# A minibinder against a Flavobacterium DUF7793 domain-containing protein

Target sequence: MHHQNPFVTYSIENGVLHLSCKAGVHISISDAHRIVADRLMVQGEREYPAVCVLEGILQVDHTALEFFAREGMVLITALAFITNEKRHLDYLVGYFLKIGLPGIPSGVFAQLEQGLEFLNKHQ

Starting binder: GKFMRLILEAKKKLAEIKERVKKIKDKEKREDFKERVDAFEGRLDELEGKVAKLEGKPEAIGRLKRIIELATAFVRVALAHLKHIEELEA

All structures and binding effects described here are predicted by a model, and none is an experimental finding.

## 1. Leu47 to Lys, Ala73 to Gln, Arg76 to Tyr

If these three swaps are made, predicted binding falls steeply, and the starting design remains the incumbent. Binder Leu47, in helix 2, and Ala73, in helix 3, only graze the target, while Arg76 forms a salt bridge with target Glu71. Tyrosine cannot keep that charge pair, and glutamine may crowd target Leu40 and Val74. The variant has no reliable pose, so these remain conjectures.

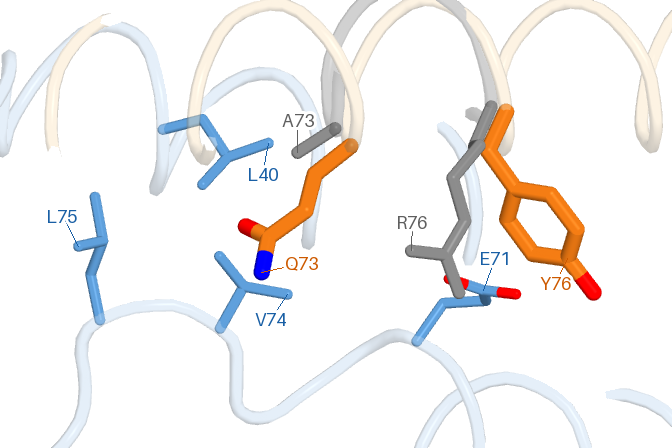
Ala73 to Gln and Arg76 to Tyr on the earlier pose, near target Leu40, Glu71 and Val74, with old side chains gray, new ones orange and target residues blue. Dashes in these pictures mark polar contacts in a single prediction; the text goes by what most predictions agree on, which may be fewer bonds.

## 2. Phe40 to Gln, Phe74 to Trp, Val77 to Ala

The takeaway for these swaps is that modelled binding deteriorates badly. The original residues, from binder helices 2 and 3, together cover target Ala37, Leu40, Met41 and Phe67, a nonpolar helical surface. Making one polar, one larger and one smaller probably spoils the fit, though no dependable complex emerges to show how.

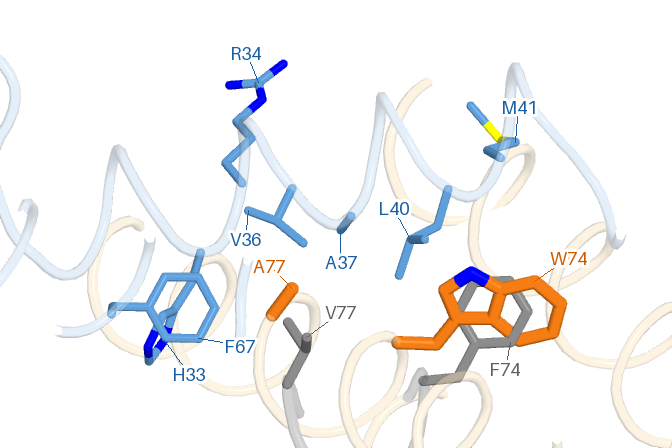
Val77 to Ala and Phe74 to Trp, with target Ala37, Leu40, Met41 and Phe67.

## 3. Arg63 to Gln, Glu69 to Gln, Lys83 to Glu

This variant, set against the target, shows a large gain in predicted affinity and becomes the incumbent. All three swaps lie in binder helix 3. Position 63 trades a salt bridge with target loop residue Glu45 for a light touch, position 69 shifts from target Val74 to Leu75, and position 83 has no lasting contact either way.

Binder Arg66 now packs against target Glu45, and binder Ala73 against target Leu40. A neutral Gln69 may suit its nonpolar neighbours better than a charge does, but no swap can be credited alone.

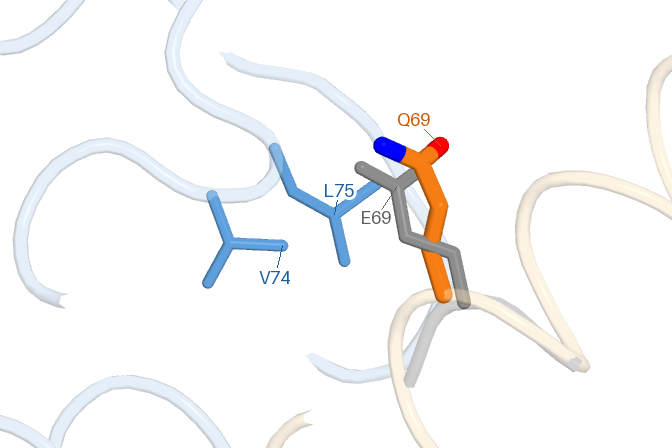
Glu69 to Gln beside target Val74 and Leu75.

## 4. Arg43 to His, Leu70 to Gly

Against the target, this form is predicted to perform worse than the incumbent. Binder Arg43, in helix 2, lies against target Met41 and hydrogen-bonds to its backbone; histidine merely brushes target Gly44 and Glu45. Binder Leu70, in helix 3, nestles among target Leu40, Gly44, Glu45 and Leu75, whereas glycine scarcely reaches Leu75. Both losses plausibly matter, outweighing a new salt bridge from binder Asp32 to target Arg34.

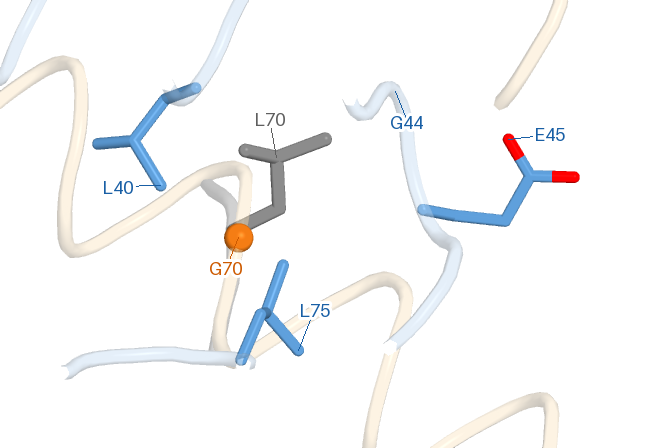
Leu70 to Gly among target Leu40, Gly44, Glu45 and Leu75.

## 5. Ala39 to Gly, Arg66 to Pro, Ala80 to Val

When this variant is compared with the incumbent, its computed binding is far inferior. Binder Arg66 hydrogen-bonds to the backbone of target Glu45 and lies along Glu45, Glu47 and Leu75; proline keeps only the packing on Glu45 and may also distort helix 3. Binder position 39 still just grazes target Met41, and Val80 adds target Phe67 to its contact with His33. Proline is the likeliest cause.

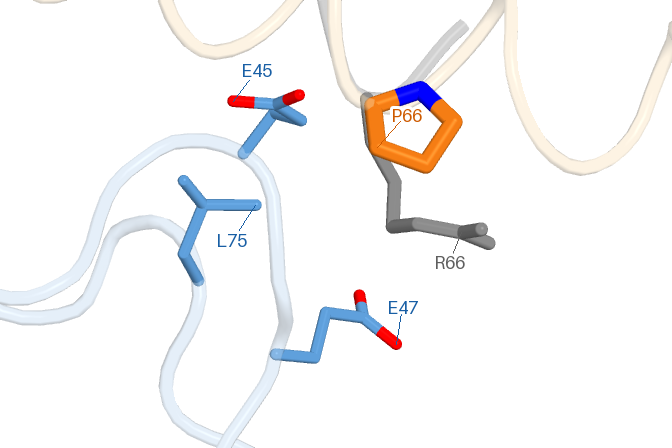
Arg66 to Pro near target Glu45, Glu47 and Leu75.

## 6. Arg43 to Lys, Leu70 to Ile

If both swaps are applied, binding is expected to drop sharply. Binder Lys43 keeps the positive charge but leaves target Met41 and its backbone for Gly44. Binder Ile70 retains only target Leu75, and binder Arg66, Ile67 and Ala73 lose packing too. Isoleucine branches closer to the backbone than leucine, so the pair suggests that shape matters here beyond charge or hydrophobicity.

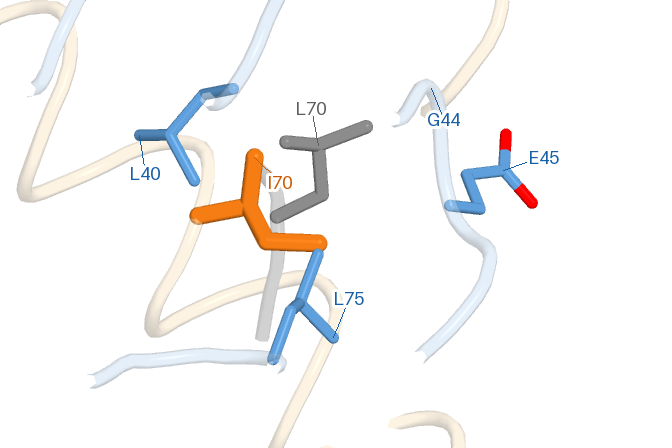
Leu70 to Ile with target Leu40, Gly44, Glu45 and Leu75.

## 7. Ala73 to Val, Val77 to Tyr, His81 to Gln

For these swaps, the prediction is that binding deteriorates severely. Binder Tyr77 adds target His33 and Val36 to valine's contacts with Ala37 and Phe67. However, binder Val73 loses target Val74, binder Gln81 moves from target His33 to Arg34, and binder Arg66 lets go of target Glu45 and Glu47. Added bulk may lever helix 3 away from the target loop.

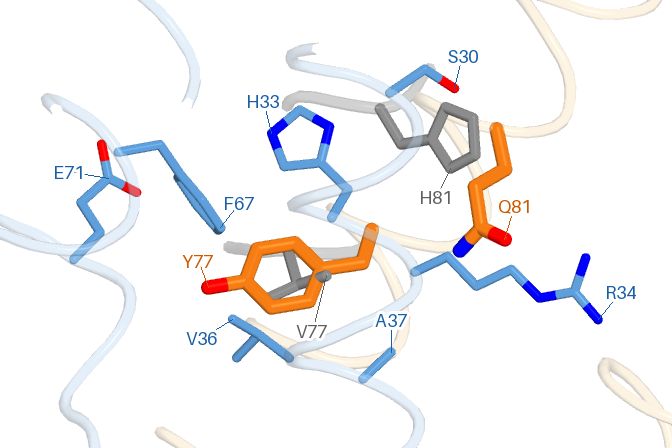
Val77 to Tyr and His81 to Gln near target His33, Arg34, Val36, Ala37 and Phe67.

## 8. Asp32 to Glu, Ala60 to Gly

This variant brings a gain in computed affinity and takes over as the incumbent. In binder helix 2, Asp32 has no persistent partner, whereas glutamate, one methylene longer, forms a salt bridge with target Arg34. Binder position 60, in helix 3, makes no steady contact before or after. The added reach is the natural explanation, although the glycine is not tested separately.

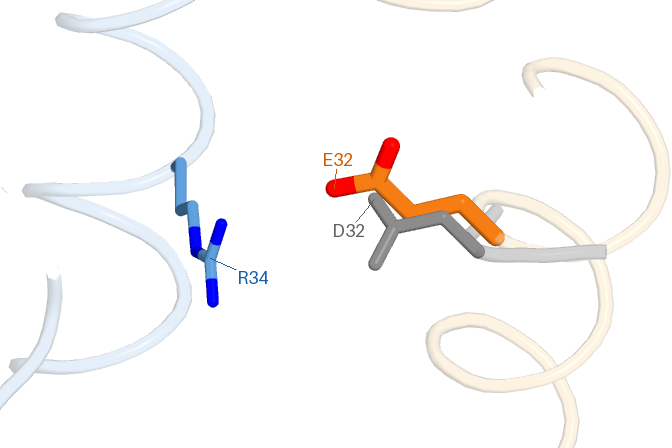
Asp32 to Glu beside target Arg34.

## 9. Ala39 to Tyr, Arg66 to Glu

This form is predicted to bind far worse than the incumbent, and no credible pose is found. Glutamate at binder position 66 would put a negative charge beside target Glu45 and Glu47, where arginine is complementary. Tyrosine at binder position 39 may also be too large beside target Met41.

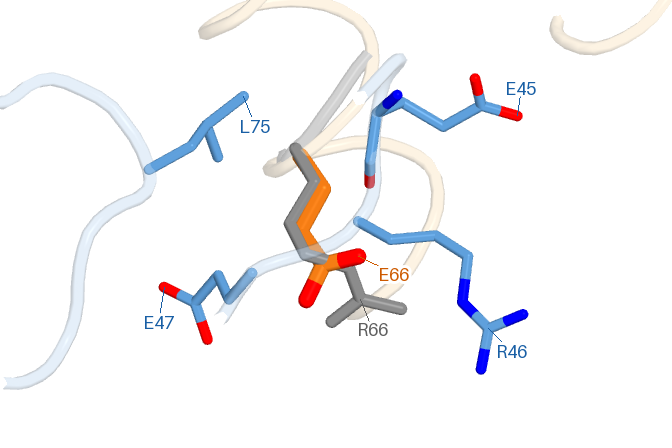
Arg66 to Glu on the earlier pose, near target Glu45, Glu47 and Leu75.

## 10. Glu32 to Arg, Leu70 to Lys

Set against the incumbent, this variant's modelled binding is much inferior. Binder Arg32 would face target Arg34 with a like charge, and binder Lys70 would bring a charge between target Leu40 and Leu75, where leucine fits well. Either could be costly, but the model cannot place the binder with confidence.

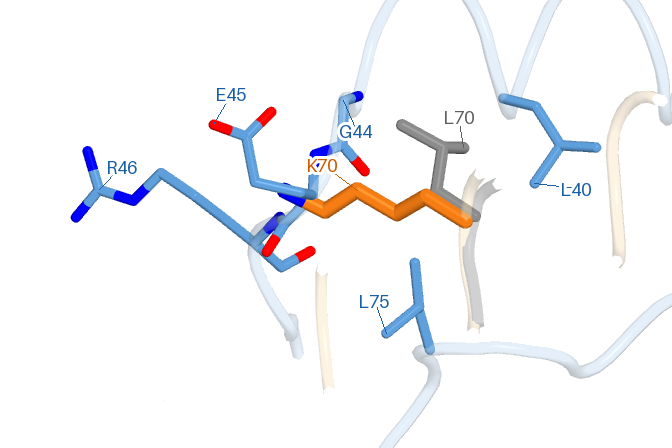
Leu70 to Lys on the earlier pose, among target Leu40, Gly44, Glu45 and Leu75.

## 11. Glu32 to Thr, Phe40 to Arg

If these swaps are introduced, predicted binding goes down steeply, and the pose becomes uncertain. Binder Thr32 cannot form a salt bridge with target Arg34, and binder Arg40 replaces the ring resting on target Ala37 and Met41. As with the earlier glutamine, a polar group probably suits this nonpolar patch poorly.

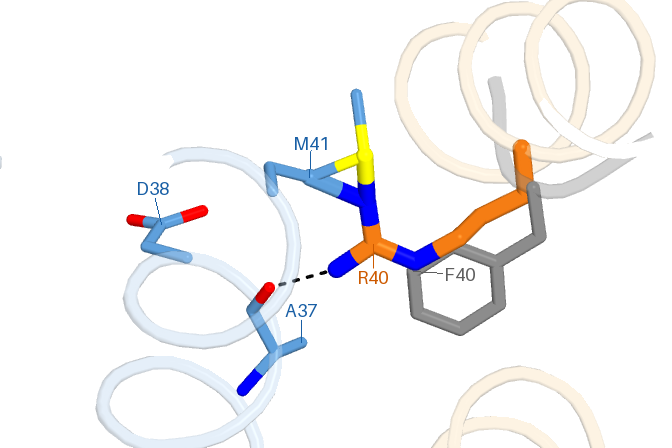
Phe40 to Arg near target Ala37, Asp38 and Met41.

## 12. Arg36 to Met, His81 to Glu

The takeaway here is that predicted binding improves, making this variant the incumbent. Binder Arg36, in helix 2, holds a positive charge close to target Arg34; methionine removes that repulsion and packs against both Arg34 and Ala37. In helix 3, binder His81 only rests on target His33, whereas glutamate hydrogen-bonds to Ser30 and His33.

Binder Ala39 also settles onto target Met41, while binder Glu32 loses its salt bridge and Val77 its contact with target Ala37. Both swaps plausibly help, in unknown shares.

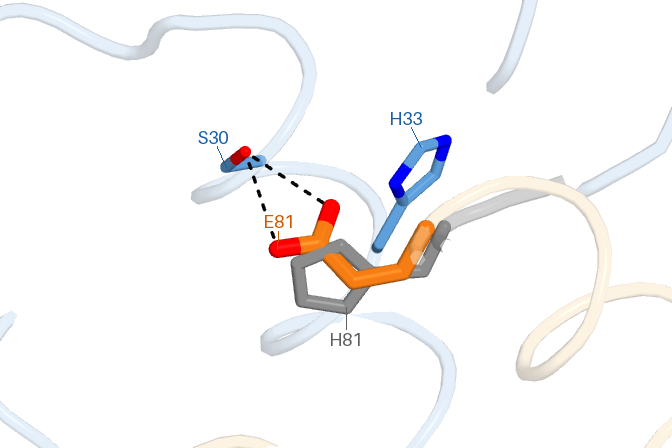
His81 to Glu with target Ser30 and His33.

## 13. Ala39 to Val, Glu81 to Asp

This variant shows essentially no change in computed affinity, so the incumbent stays. Binder Val39 packs against target Met41 as alanine does. The shorter Asp81 loses target Ser30 but keeps the hydrogen bond to His33, and binder Arg43 gains a salt bridge with target Glu45. Either acid appears adequate at position 81.

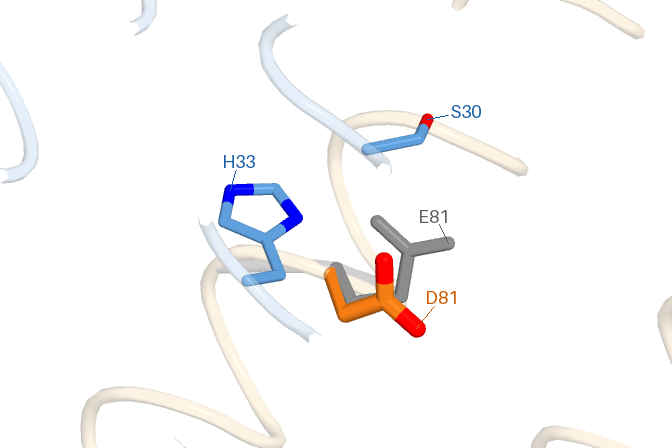
Glu81 to Asp with target Ser30 and His33.

## 14. Ile67 to Lys, Phe74 to Met

Against the target, this form is expected to perform far worse than the incumbent, and it yields no trustworthy pose. In helix 3, binder Ile67 leans on target Glu45, and binder Phe74 covers target Leu40 and Met41. Lysine's opposite charge to Glu45 does not rescue the variant. Flexible methionine, like the larger tryptophan earlier, may fail to reproduce the phenyl ring's fit.

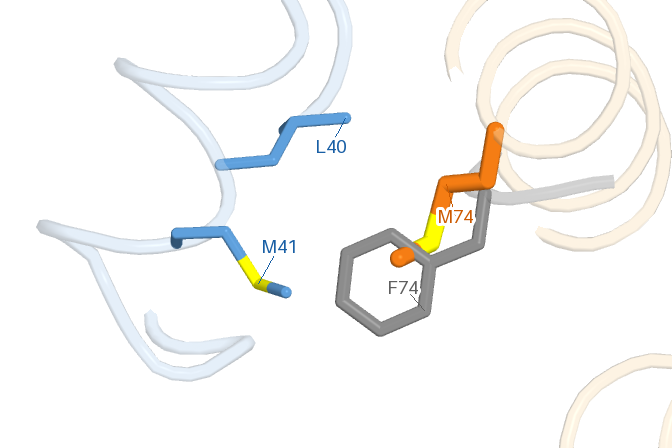
Phe74 to Met beside target Leu40 and Met41.

## 15. Met36 to Gln, Gln63 to Arg, Ile67 to Arg

Compared with the incumbent, this variant's predicted binding is greatly inferior, with no reliable placement. Binder Gln36 puts a polar group where methionine meets target Arg34 and Ala37. Binder Gln63, which hydrogen-bonds to target Glu45 in the incumbent, and Ile67 both become arginines. Crowding positive charges around binder Arg66 may cost more than attraction to Glu45 repays.

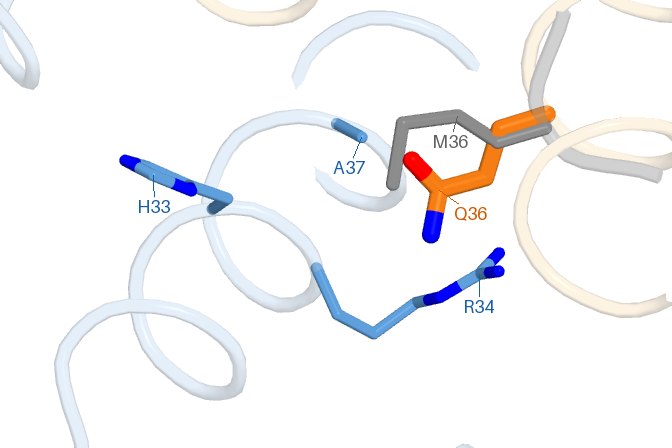
Met36 to Gln on the earlier pose, near target His33, Arg34 and Ala37.

## 16. Arg43 to Leu, Glu81 to Arg

If these swaps are applied, modelled binding falls a long way. Binder Leu43 still touches target Met41 but cannot hydrogen-bond to its backbone. Binder Arg81 gives up the hydrogen bonds to target Ser30 and His33 and brings a like charge near Arg34. Binder Met36 and Ala39 lose their packing, and the restored salt bridge from binder Glu32 evidently does not compensate.

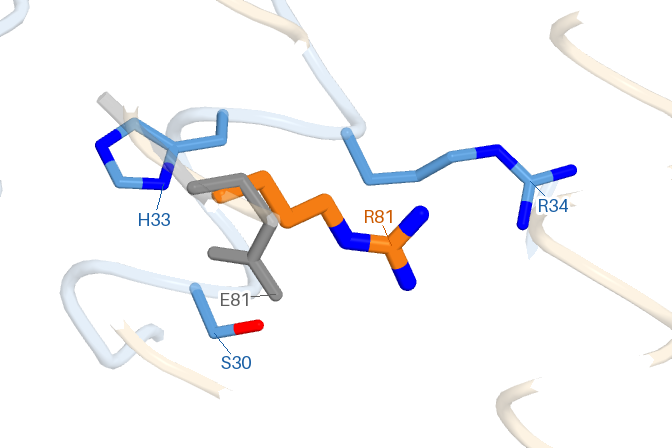
Glu81 to Arg with target Ser30, His33 and Arg34.

## 17. Lys50 to Ser, Arg76 to His

For this pair, the prediction is that binding holds steady, and the incumbent is kept. Two salt bridges disappear: binder Lys50, in helix 2, to target Glu45, and binder Arg76 to target Glu71. These seem to add little, perhaps because water competes for the charges. The loss of the Arg76 bridge therefore probably does not explain the first variant.

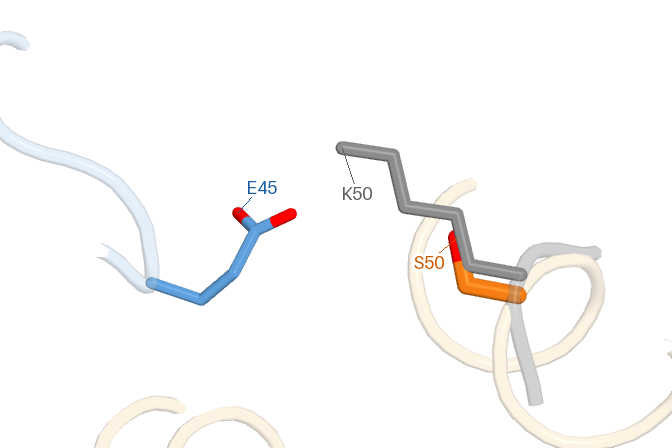
Lys50 to Ser near target Glu45.

## 18. Arg43 to Leu, His84 to Val

This variant shows a loss in predicted affinity. Binder Leu43 now has no steady contact, and binder Ala39 and Phe40 lose packing on target Met41 and Ala37, respectively. In helix 3, binder His84 rests on target Ile29, whereas valine only skims Ser30 and His33. Every variant lacking Arg43 fares worse, which points to its backbone hydrogen bond, although another swap always accompanies it.

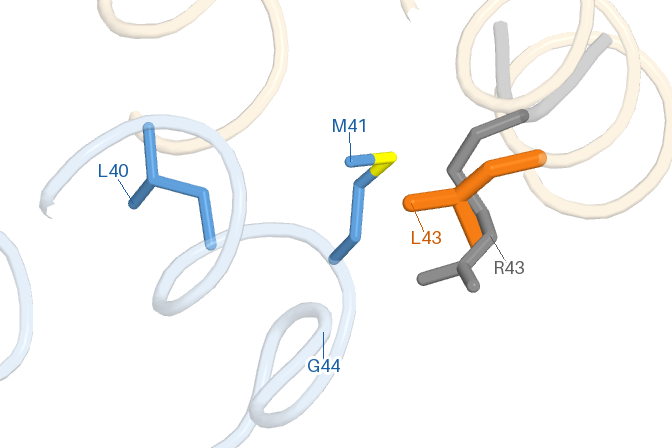
Arg43 to Leu near target Leu40, Met41 and Gly44.

## 19. Arg66 to His, Arg76 to Lys

This form is predicted to perform on a par with the incumbent, which stays. Binder His66 loses the backbone hydrogen bond but still packs against target Glu45, Glu47 and Leu75, and binder Lys76 hardly reaches target Glu71. Given the proline and glutamate variants, position 66 seems to need coverage of this surface without a negative charge.

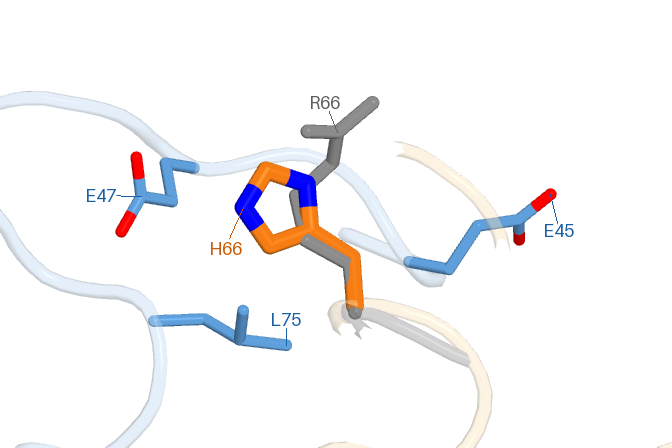
Arg66 to His with target Glu45, Glu47 and Leu75.

## What the target wants

The best design is variant 12, which also carries the swaps of variants 3 and 8. It has a confidently modelled interface and is predicted to bind far better than the starting design.

Final binder: GKFMRLILEAKKKLAEIKERVKKIKDKEKREEFKEMVDAFEGRLDELEGKVAKLEGKPEGIGQLKRIIQLATAFVRVALAELEHIEELEA

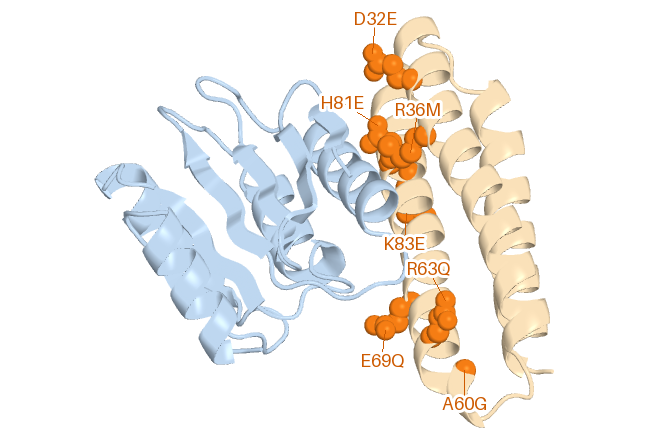
The final complex, with the target pale blue, the binder pale orange and side chains that differ from the start as orange spheres.

The predictions favor a closely fitted nonpolar centre: binder Phe40 and Phe74 over target Ala37, Leu40 and Met41, and binder Leu70 between target Leu40 and Leu75. They also favor small residues at binder positions 39, 73 and 77, Ile67 against target Glu45, and Arg43 reaching the backbone of target Met41.

Near target Ser30, His33 and Arg34, they favor an acid at binder position 81, methionine at 36 and glutamate at 32. Beside target Glu45, Glu47 and Leu75, they favor arginine or histidine at binder position 66, with neutral glutamines at 63 and 69. The salt bridges from binder positions 50 and 76 appear dispensable.

Because the swaps always come in groups, these preferences are inferences. The predictions argue against positive charge near target Arg34, an acid or proline at binder position 66, and polar or differently shaped side chains in the nonpolar centre.